# A minibinder against a bacterial nuclear transport factor 2 family protein

The target is a nuclear transport factor 2 family protein from bacteria.

Target sequence: MPAGSTEGAVIDRLFIGLEHGDVGAAVACLTDAATIWHSFDRVVHDVDSIRADWERLVAGSSLRRVTDVRRAPIPTGFVQQHLMTVHTRTGARLAWPACIVVRIEDGRIARLDEYLDRAGHFIPVEDSRTTPGLEPIDRSARTDGAAPDPIPR

Starting binder: MELEIKRVKLKDGNEYYVWIEKIGSSSYPIVGIIPAKNADDEDDIEFDESIKKVALNSDDPDEFDAEDVEVDGKLVDLNELIKEFYKQ

A model of the two together, with the target as the first chain:
């Protein structure tokens, strides 16, 4: 399967929807019976549950970005690694690496398993000089070629 | 925005404006902390990235066992801060 060609388009549309605060566009990327699972609580969420969670995410944040995307095909869809970045409306800046396993049915997402460490999120800039962790997003030049705004890439 | 900000006084006499926020299932709650001398009241707070934020390590405030955190050059007992926040 060609790496990254058209099979990732549906997950790209989902995250663009979330980046624009358009939860409806993101949900439209899911099949009607889709499920989403996260490693940190191991609860299976149906579409209505995940819609509610995404609505809370959008309401509480001023920026959502997915960067550093790496994708590999598997027989049922693909595995994707990326950096999820969120700025909250109170000025917190969160970033955590994630790995998702995505099953595709009829061009839509039927299942998404997300692996991430909730404790691995971004440390605010003042703490980053004294605390190990991910590079601060707003102060670090992205030198790996994948880090800045999705549009420039 | 339904953010609840409280003014918290610690045993050392220092006061802080404090809030606890959660923006979705992927993050632990985030504590925001400002020395009270830096704003006349909670309505004067200008939210930006320079405000001290500390991610918690549990969804349950009764299960925190946090290190002291530096706010404006002072070490702050985060466990005491959060206990005082919830007492109000």
């Amino acid at each position: 399967m060609p790496a990254g060609s058209t099979e990732g388009a549906v997950i790209d549309r989902l995250f663009i929807g979330l980046e624009h605060g358009d939860v409806g566009a993101a949900v439209a990327c899911l099949t009607d019976a889709a499920t989403i699972w996260h490693s940190f609580d191991r609860v299976v969420h149906d579409v209505d549950s995940i819609r509610a969670d995404w609505e809370r995410l959008v309401a509480g944040s001023s920026l959502r970005r997915v960067t550093d995307v790496r994708r590999a095909p598997i027989p049922t869809g693909f595995v994707q690694q990326h950096l999820m970045t969120v700025h909250t409306r109170t000025g917190a800046r969160l970033a955590w690496p994630a790995c998702i396993v995505v099953r595709i049915e009829d061009g839509r997402i039927a299942r998404l398993d997300e692996y991430l460490d909730r404790a691995g999120h971004f440390i605010p800039v003042e703490d980053s000089r004294t605390t190990p962790g991910l590079e601060p997003i707003d102060r670090s030049a992205r030198t790996d070629g994948a880090a800045p705004d999705p549009i420039p890439r | 925005m339904e953010l609840e900000i409280k003014r918290v006084k610690l045993k050392d006499g220092n006061e802080y404006y404090v809030w606890i926020e959660k923006i979705g299932s992927s993050s632990y709650p985030i504590v925001g902390i400002i020395p009270a001398k830096n704003a006349d009241d909670e309505d004067d707070i200008e939210f930006d990235e320079s405000i001290k934020k500390v991610a918690l390590n549990s969804d349950d405030p009764d299960e925190f066992d946090a290190e002291d955190v530096e706010v404006d050059g002072k070490l702050v007992d985060l466990n005491e801060l959060i206990k005082e926040f919830y007492k109000q």

All structures and binding effects described here come from computation, not experiment.

## Around the target's Thr90 loop

The first variant, L3Q, underperforms the starting design in silico. The binder's Leu3 only grazes target Thr90, and glutamine makes no lasting contact. So small a loss hardly explains the result.

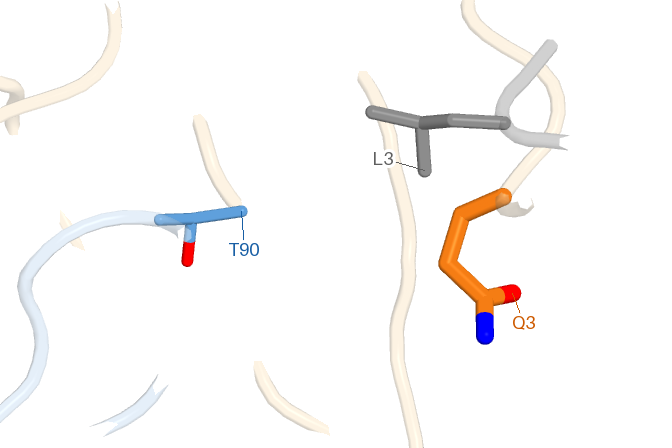
The L3Q swap near target Thr90, with the old side chain gray, the new one orange and target residues blue. These views use one predicted model apiece and draw its polar contacts as dashes; the text follows the consensus of the predictions, so the two can differ.

With I30W/F47V, the modelled interface deteriorates sharply. In the parent sequence, Ile30 rests on target Leu94 and Phe47 on Thr90, but the variant cannot be placed reliably. Crowding by tryptophan or loss of the phenylalanine ring could be responsible.

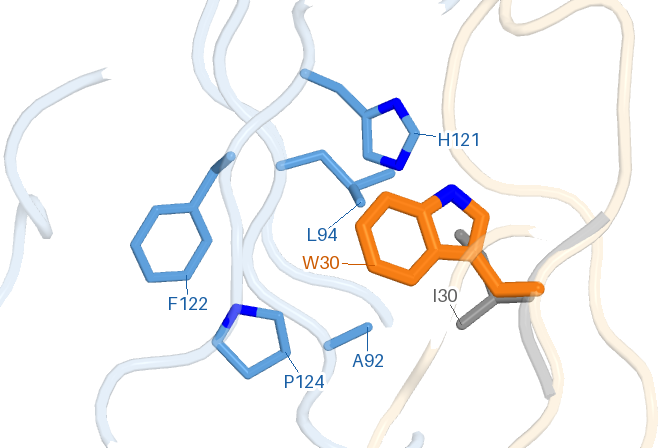
I30W, overlaid on the parent's pose, near target Ala92, Leu94 and Phe122.

K52P is predicted to be neutral and is not kept. Neither lysine nor proline at this strand position holds onto the target, and the loss of binder Ala55's contact with target His121 appears to cost little.

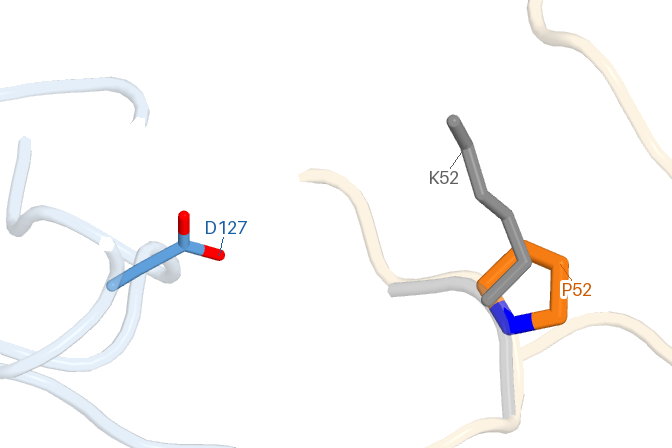
K52P shown with target Asp127.

One residue along, K53F is computed to be favorable. The binder's Lys53 hydrogen-bonds to the backbone of target Thr90 and lies against Gly91 and Ala92. Phenylalanine gives up that bond but covers all of these residues, and a flat ring plausibly suits their small, exposed surfaces. The gain comes even though binder Glu49 loses its salt bridge to target Arg93 and Ala55 leaves His121. This variant becomes the parent sequence.

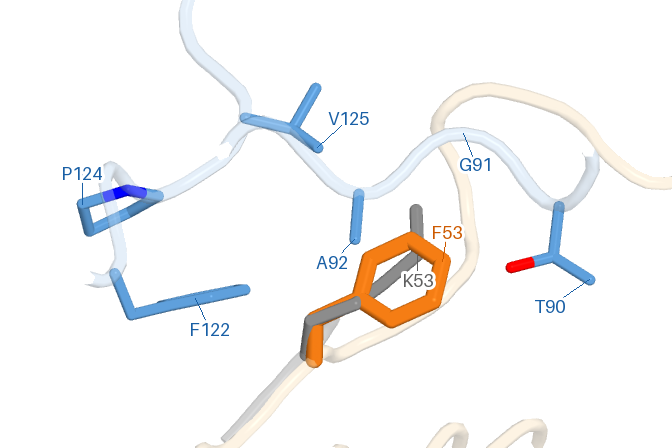
K53F beside target Thr90, Gly91, Ala92 and Phe122.

E21T/F47H is expected to hurt badly. Both original residues lean on target Thr90, with Glu21 also hydrogen-bonding to it, and no dependable binding mode survives their replacement. Shortening one and making the other more polar may strip that threonine of its support.

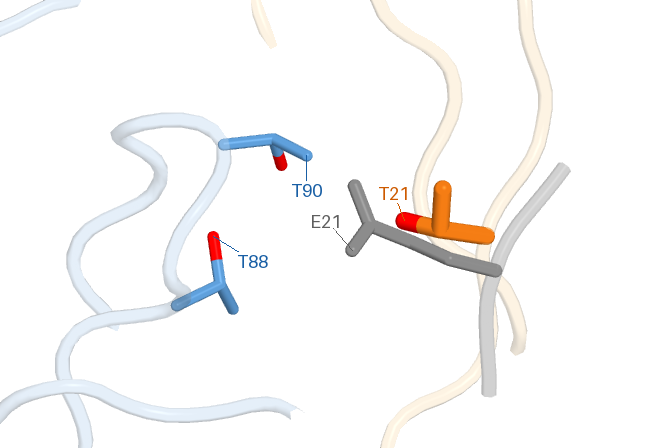
E21T near target Thr88 and Thr90.

E21L/A55L also underperforms by a wide margin in silico, and its position on the target is uncertain. Leucine cannot reproduce Glu21's hydrogen bond to target Thr90, while a leucine at 55 adds bulk where alanine meets target Phe122. The paired swaps leave the cause unresolved.

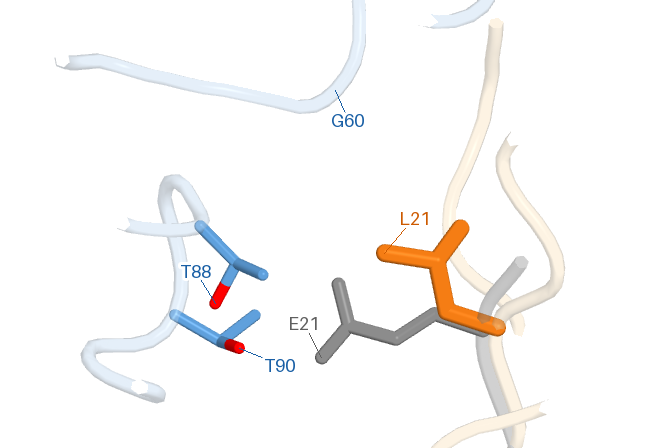
E21L, superimposed on the parent's pose, with target Gly60, Thr88 and Thr90.

## Near target Arg118 and the adjoining surface

W19F/Y28G leaves the modelled interface about as good as before and is not adopted. Phe19 touches target Thr90 much as tryptophan does. Gly28 loses the tyrosine's contact with target Arg118 and Ala119, but its backbone hydrogen-bonds to Arg118.

The binder also shifts, gaining backbone hydrogen bonds from Ala55 to target His121 and from Leu56 to Arg118. In exchange, Asp59 loses its salt bridge to Arg118 and Ile23 leaves target Val86. Gains and losses seem to cancel.

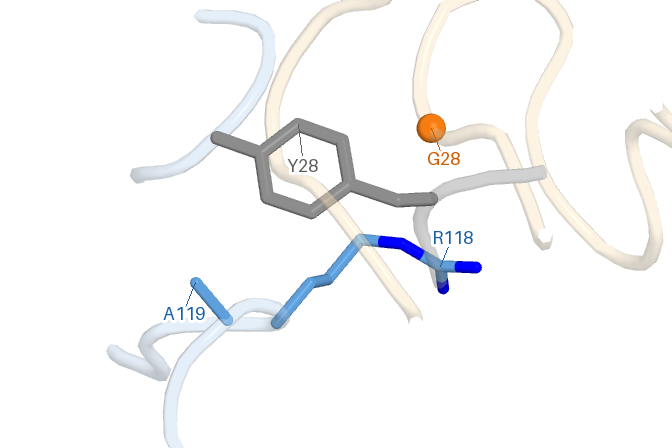
Y28G next to target Arg118 and Ala119.

L3Q/Y28E is predicted to be strongly deleterious. Gln3 still skims target Thr90, and Glu28 lies against Arg118 and Ala119 as tyrosine does, without forming a salt bridge. The contacts offer little explanation, and since L3Q was already unfavorable alone, the glutamate cannot take all the blame.

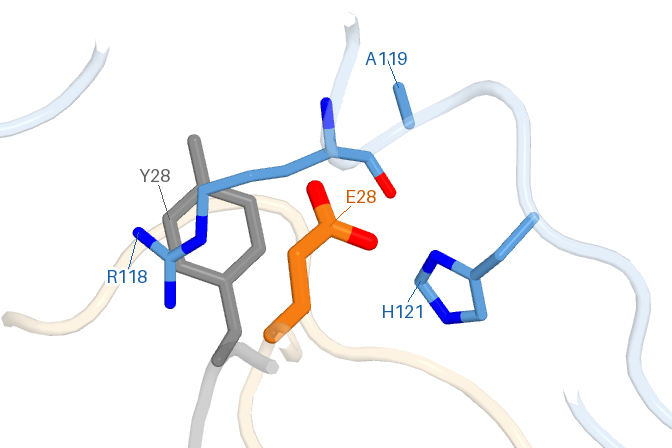
Y28E with target Arg118, Ala119 and His121.

The single swap V54R is computed to be highly unfavorable. The binder's Val54 has no persistent target contact, yet arginine here leaves the complex without a reliable arrangement. Valine suits a strand, and a long, charged replacement may disturb the segment that presents binder residues 53 and 55.

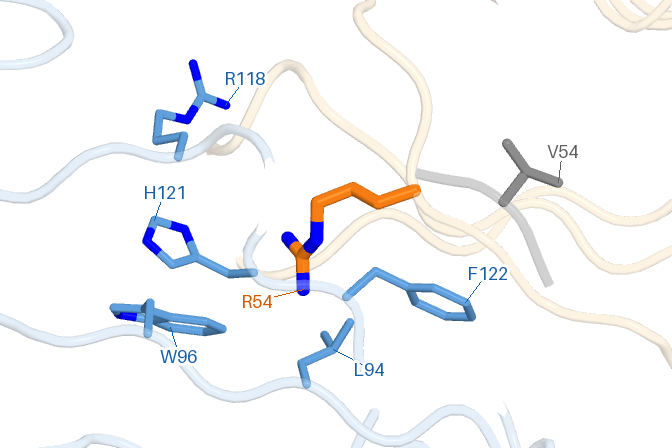
V54R, placed on the parent's pose, near target Leu94, Trp96, Arg118 and Phe122.

## The binder's 23–28 loop and the strand at 53–55

For I23Y/S25L, the modelled interface is much poorer. Binder Ile23 makes a backbone hydrogen bond with target Leu57 and contacts Gly60, Val86, Thr88 and Leu94. Tyrosine stays near Leu57, Gly60 and Thr88 but loses the bond, along with Val86 and Leu94.

Binder Ser25 hydrogen-bonds to target Asp53 through side chain and backbone, and to Arg118 through backbone. Leucine touches target His38, Phe40, His45 and Asp53 but keeps none of those bonds. The added bulk apparently cannot repay the loop's lost polar anchoring.

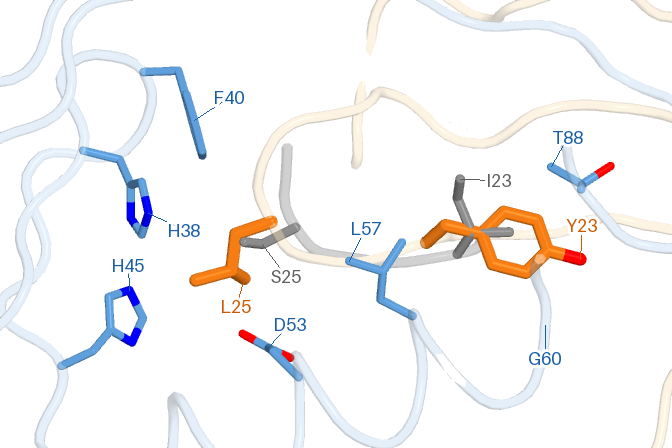
I23Y/S25L among target His38, Phe40, Asp53, Leu57, Gly60 and Thr88.

S26I/F53V underperforms in silico. Binder Ser26 only brushes its surroundings, whereas isoleucine settles against target Met84, Trp96 and Leu116. Val53, however, retains only Ala92 from the phenylalanine's footprint. Ile23 also loses its backbone bond to target Leu57, while Ala55 regains His121. The losses may be masking a useful hydrophobic contact.

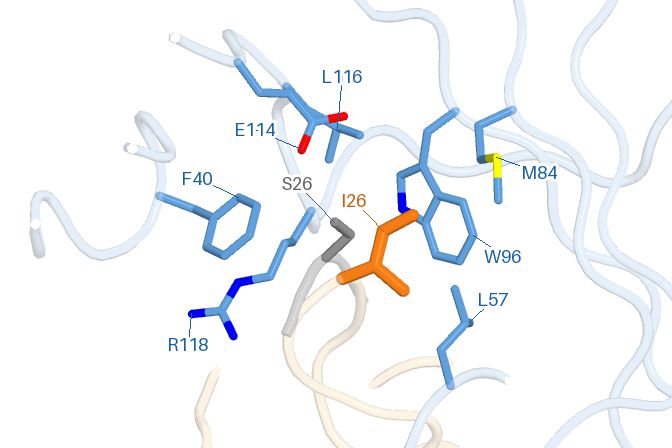
S26I facing target Met84, Trp96, Leu116 and Arg118.

E21L/F53W is expected to hurt severely, and no trustworthy complex emerges. Tryptophan might be too large for the target's Thr90–Ala92 stretch, but E21L again removes the hydrogen bond to Thr90, so this says little about tryptophan alone.

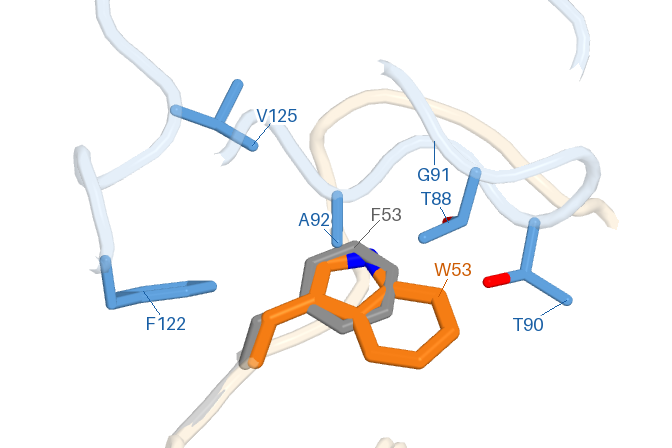
F53W, overlaid on the parent's pose, by target Thr90, Gly91, Ala92 and Phe122.

A55R/D59E is computed to be very unfavorable. Arg55 keeps the contact with target Phe122 and adds a hydrogen bond to the Gly120 backbone, while Glu59 preserves the salt bridge to Arg118. Binder Ile23 slips off target Val86, but the contacts otherwise give no good reason for so large a drop.

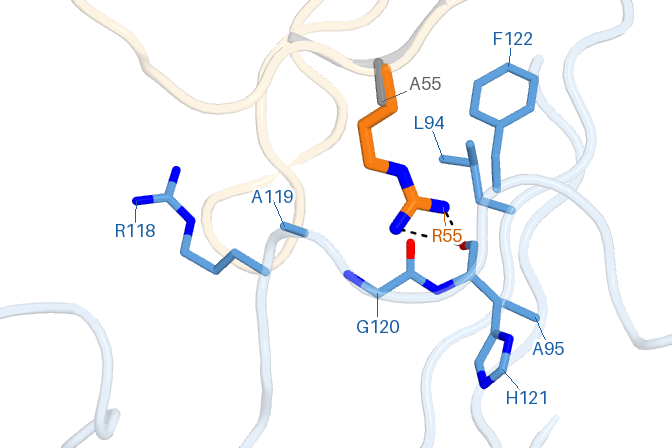
A55R alongside target Ala119, Gly120, His121 and Phe122.

F53V/D59Y greatly underperforms the parent sequence in silico, with no credible placement on the target. It removes both the ring over target Thr90–Ala92 and the charge that pairs with Arg118, probably weakening separate anchors at once.

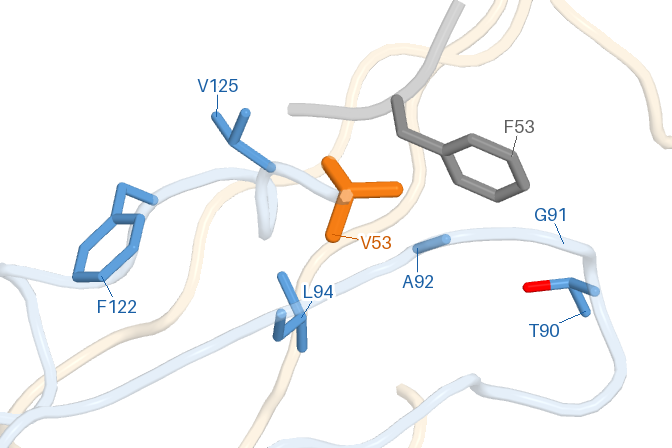
F53V near target Thr90, Gly91, Ala92 and Phe122.

S26L/F53V is predicted to be markedly deleterious. Val53 again reaches only target Ala92, and Leu26 meets Met84 and Trp96 but misses Leu116. This variant differs from S26I/F53V only at 26 and falls further, suggesting that isoleucine's shape fits the patch better.

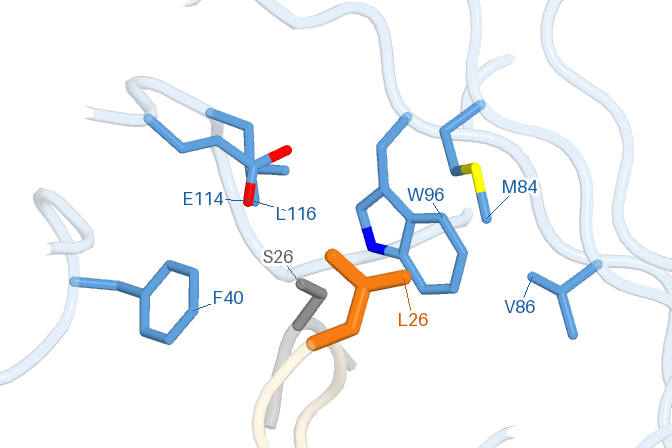
S26L with target Met84, Trp96 and Leu116.

With S26I/A55Q, the modelled interface improves, and both swaps enter the parent sequence. Ile26 again replaces serine's glancing contacts with nonpolar packing against target Met84, Trp96 and Leu116, now with binder Phe53 intact. Gln55 keeps alanine's contact with target Phe122 and extends to Ala119. Either swap may contribute, though the result supports the idea that F53V held back the earlier Ile26 variant.

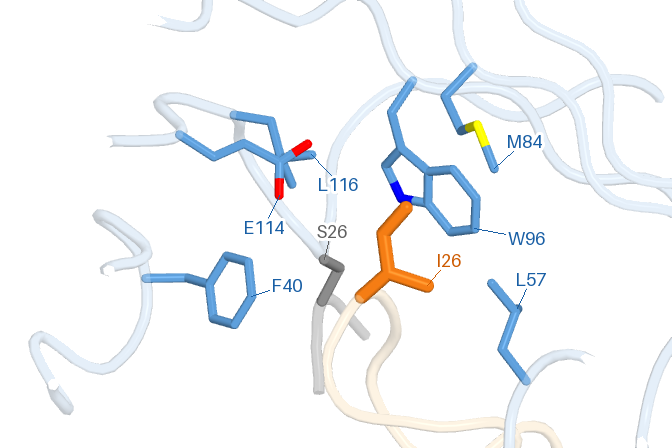
S26I against target Met84, Trp96 and Leu116.

## The rim, from target Ala119 to Thr90

Y28R/I51V is computed to make no real difference, so the parent sequence stays. Arg28 lies along target Arg118 and Ala119 as tyrosine does, despite the like charge. Val51 loses isoleucine's faint touch on target Thr90, while binder Trp19 gains a hydrogen bond to that threonine and Gln55 reaches Gly120. Position 28 seems not to require a ring.

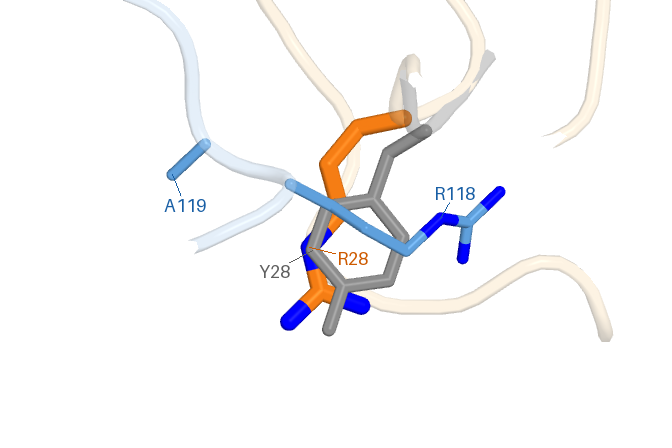
Y28R beside target Arg118 and Ala119.

F53Y/V69I outperforms the parent sequence in silico and is kept. Tyr53 still covers target Gly91 and Ala92, reaches Phe122, and hydrogen-bonds to both the backbone and side chain of Thr90. It thus combines a ring with the sort of polar contact the original lysine made. Neither valine nor isoleucine at 69 engages the target, so tyrosine is the likelier source of the gain, although it is not tested alone.

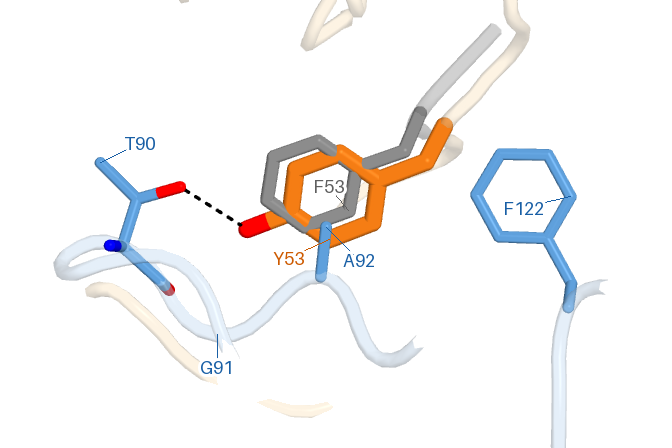
F53Y with target Thr90, Gly91, Ala92 and Phe122.

## The assembled interface

The best design overall carries S26I/K53Y/A55Q/V69I. It far outperforms the starting binder in silico, and its interface is modelled with confidence.

Final binder: MELEIKRVKLKDGNEYYVWIEKIGSISYPIVGIIPAKNADDEDDIEFDESIKYVQLNSDDPDEFDAEDIEVDGKLVDLNELIKEFYKQ

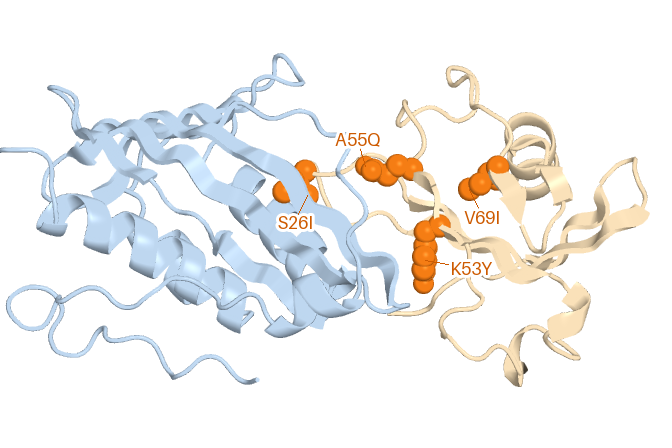
The final complex, with the target pale blue, the binder pale orange and the changed side chains as orange spheres.

The predictions favor a binder that surrounds the target's Thr90 loop with aromatic and hydrogen-bonding groups. Binder Trp19 and Phe47 rest on Thr90, Glu21 bonds to Thr88 and Thr90, and Tyr53 bonds to Thr90 while covering Gly91, Ala92 and Phe122.

On the target's nonpolar surface, they favor branched aliphatic side chains: Ile26 against Met84, Trp96 and Leu116, Ile23 against Gly60, Val86 and Thr88, and Ile30 against Leu94. Polar anchoring comes from a small serine at binder position 25, bonded to target Asp53 and Arg118, and from Asp59 paired with Arg118. Binder Gln55 lies along target Leu94, Ala119 and Phe122 and bonds to the Gly120 backbone. Position 28 looks more permissive, with glycine and arginine appearing in neutral variants.

The predictions argue against glutamine at binder position 3 and arginine at 54. With less certainty, because these swaps come in pairs, they also disfavor replacing Glu21, Phe47 or Asp59, enlarging residues 23, 25 or 30, and using leucine at 26, glutamate at 28, valine at 53, or leucine or arginine at 55.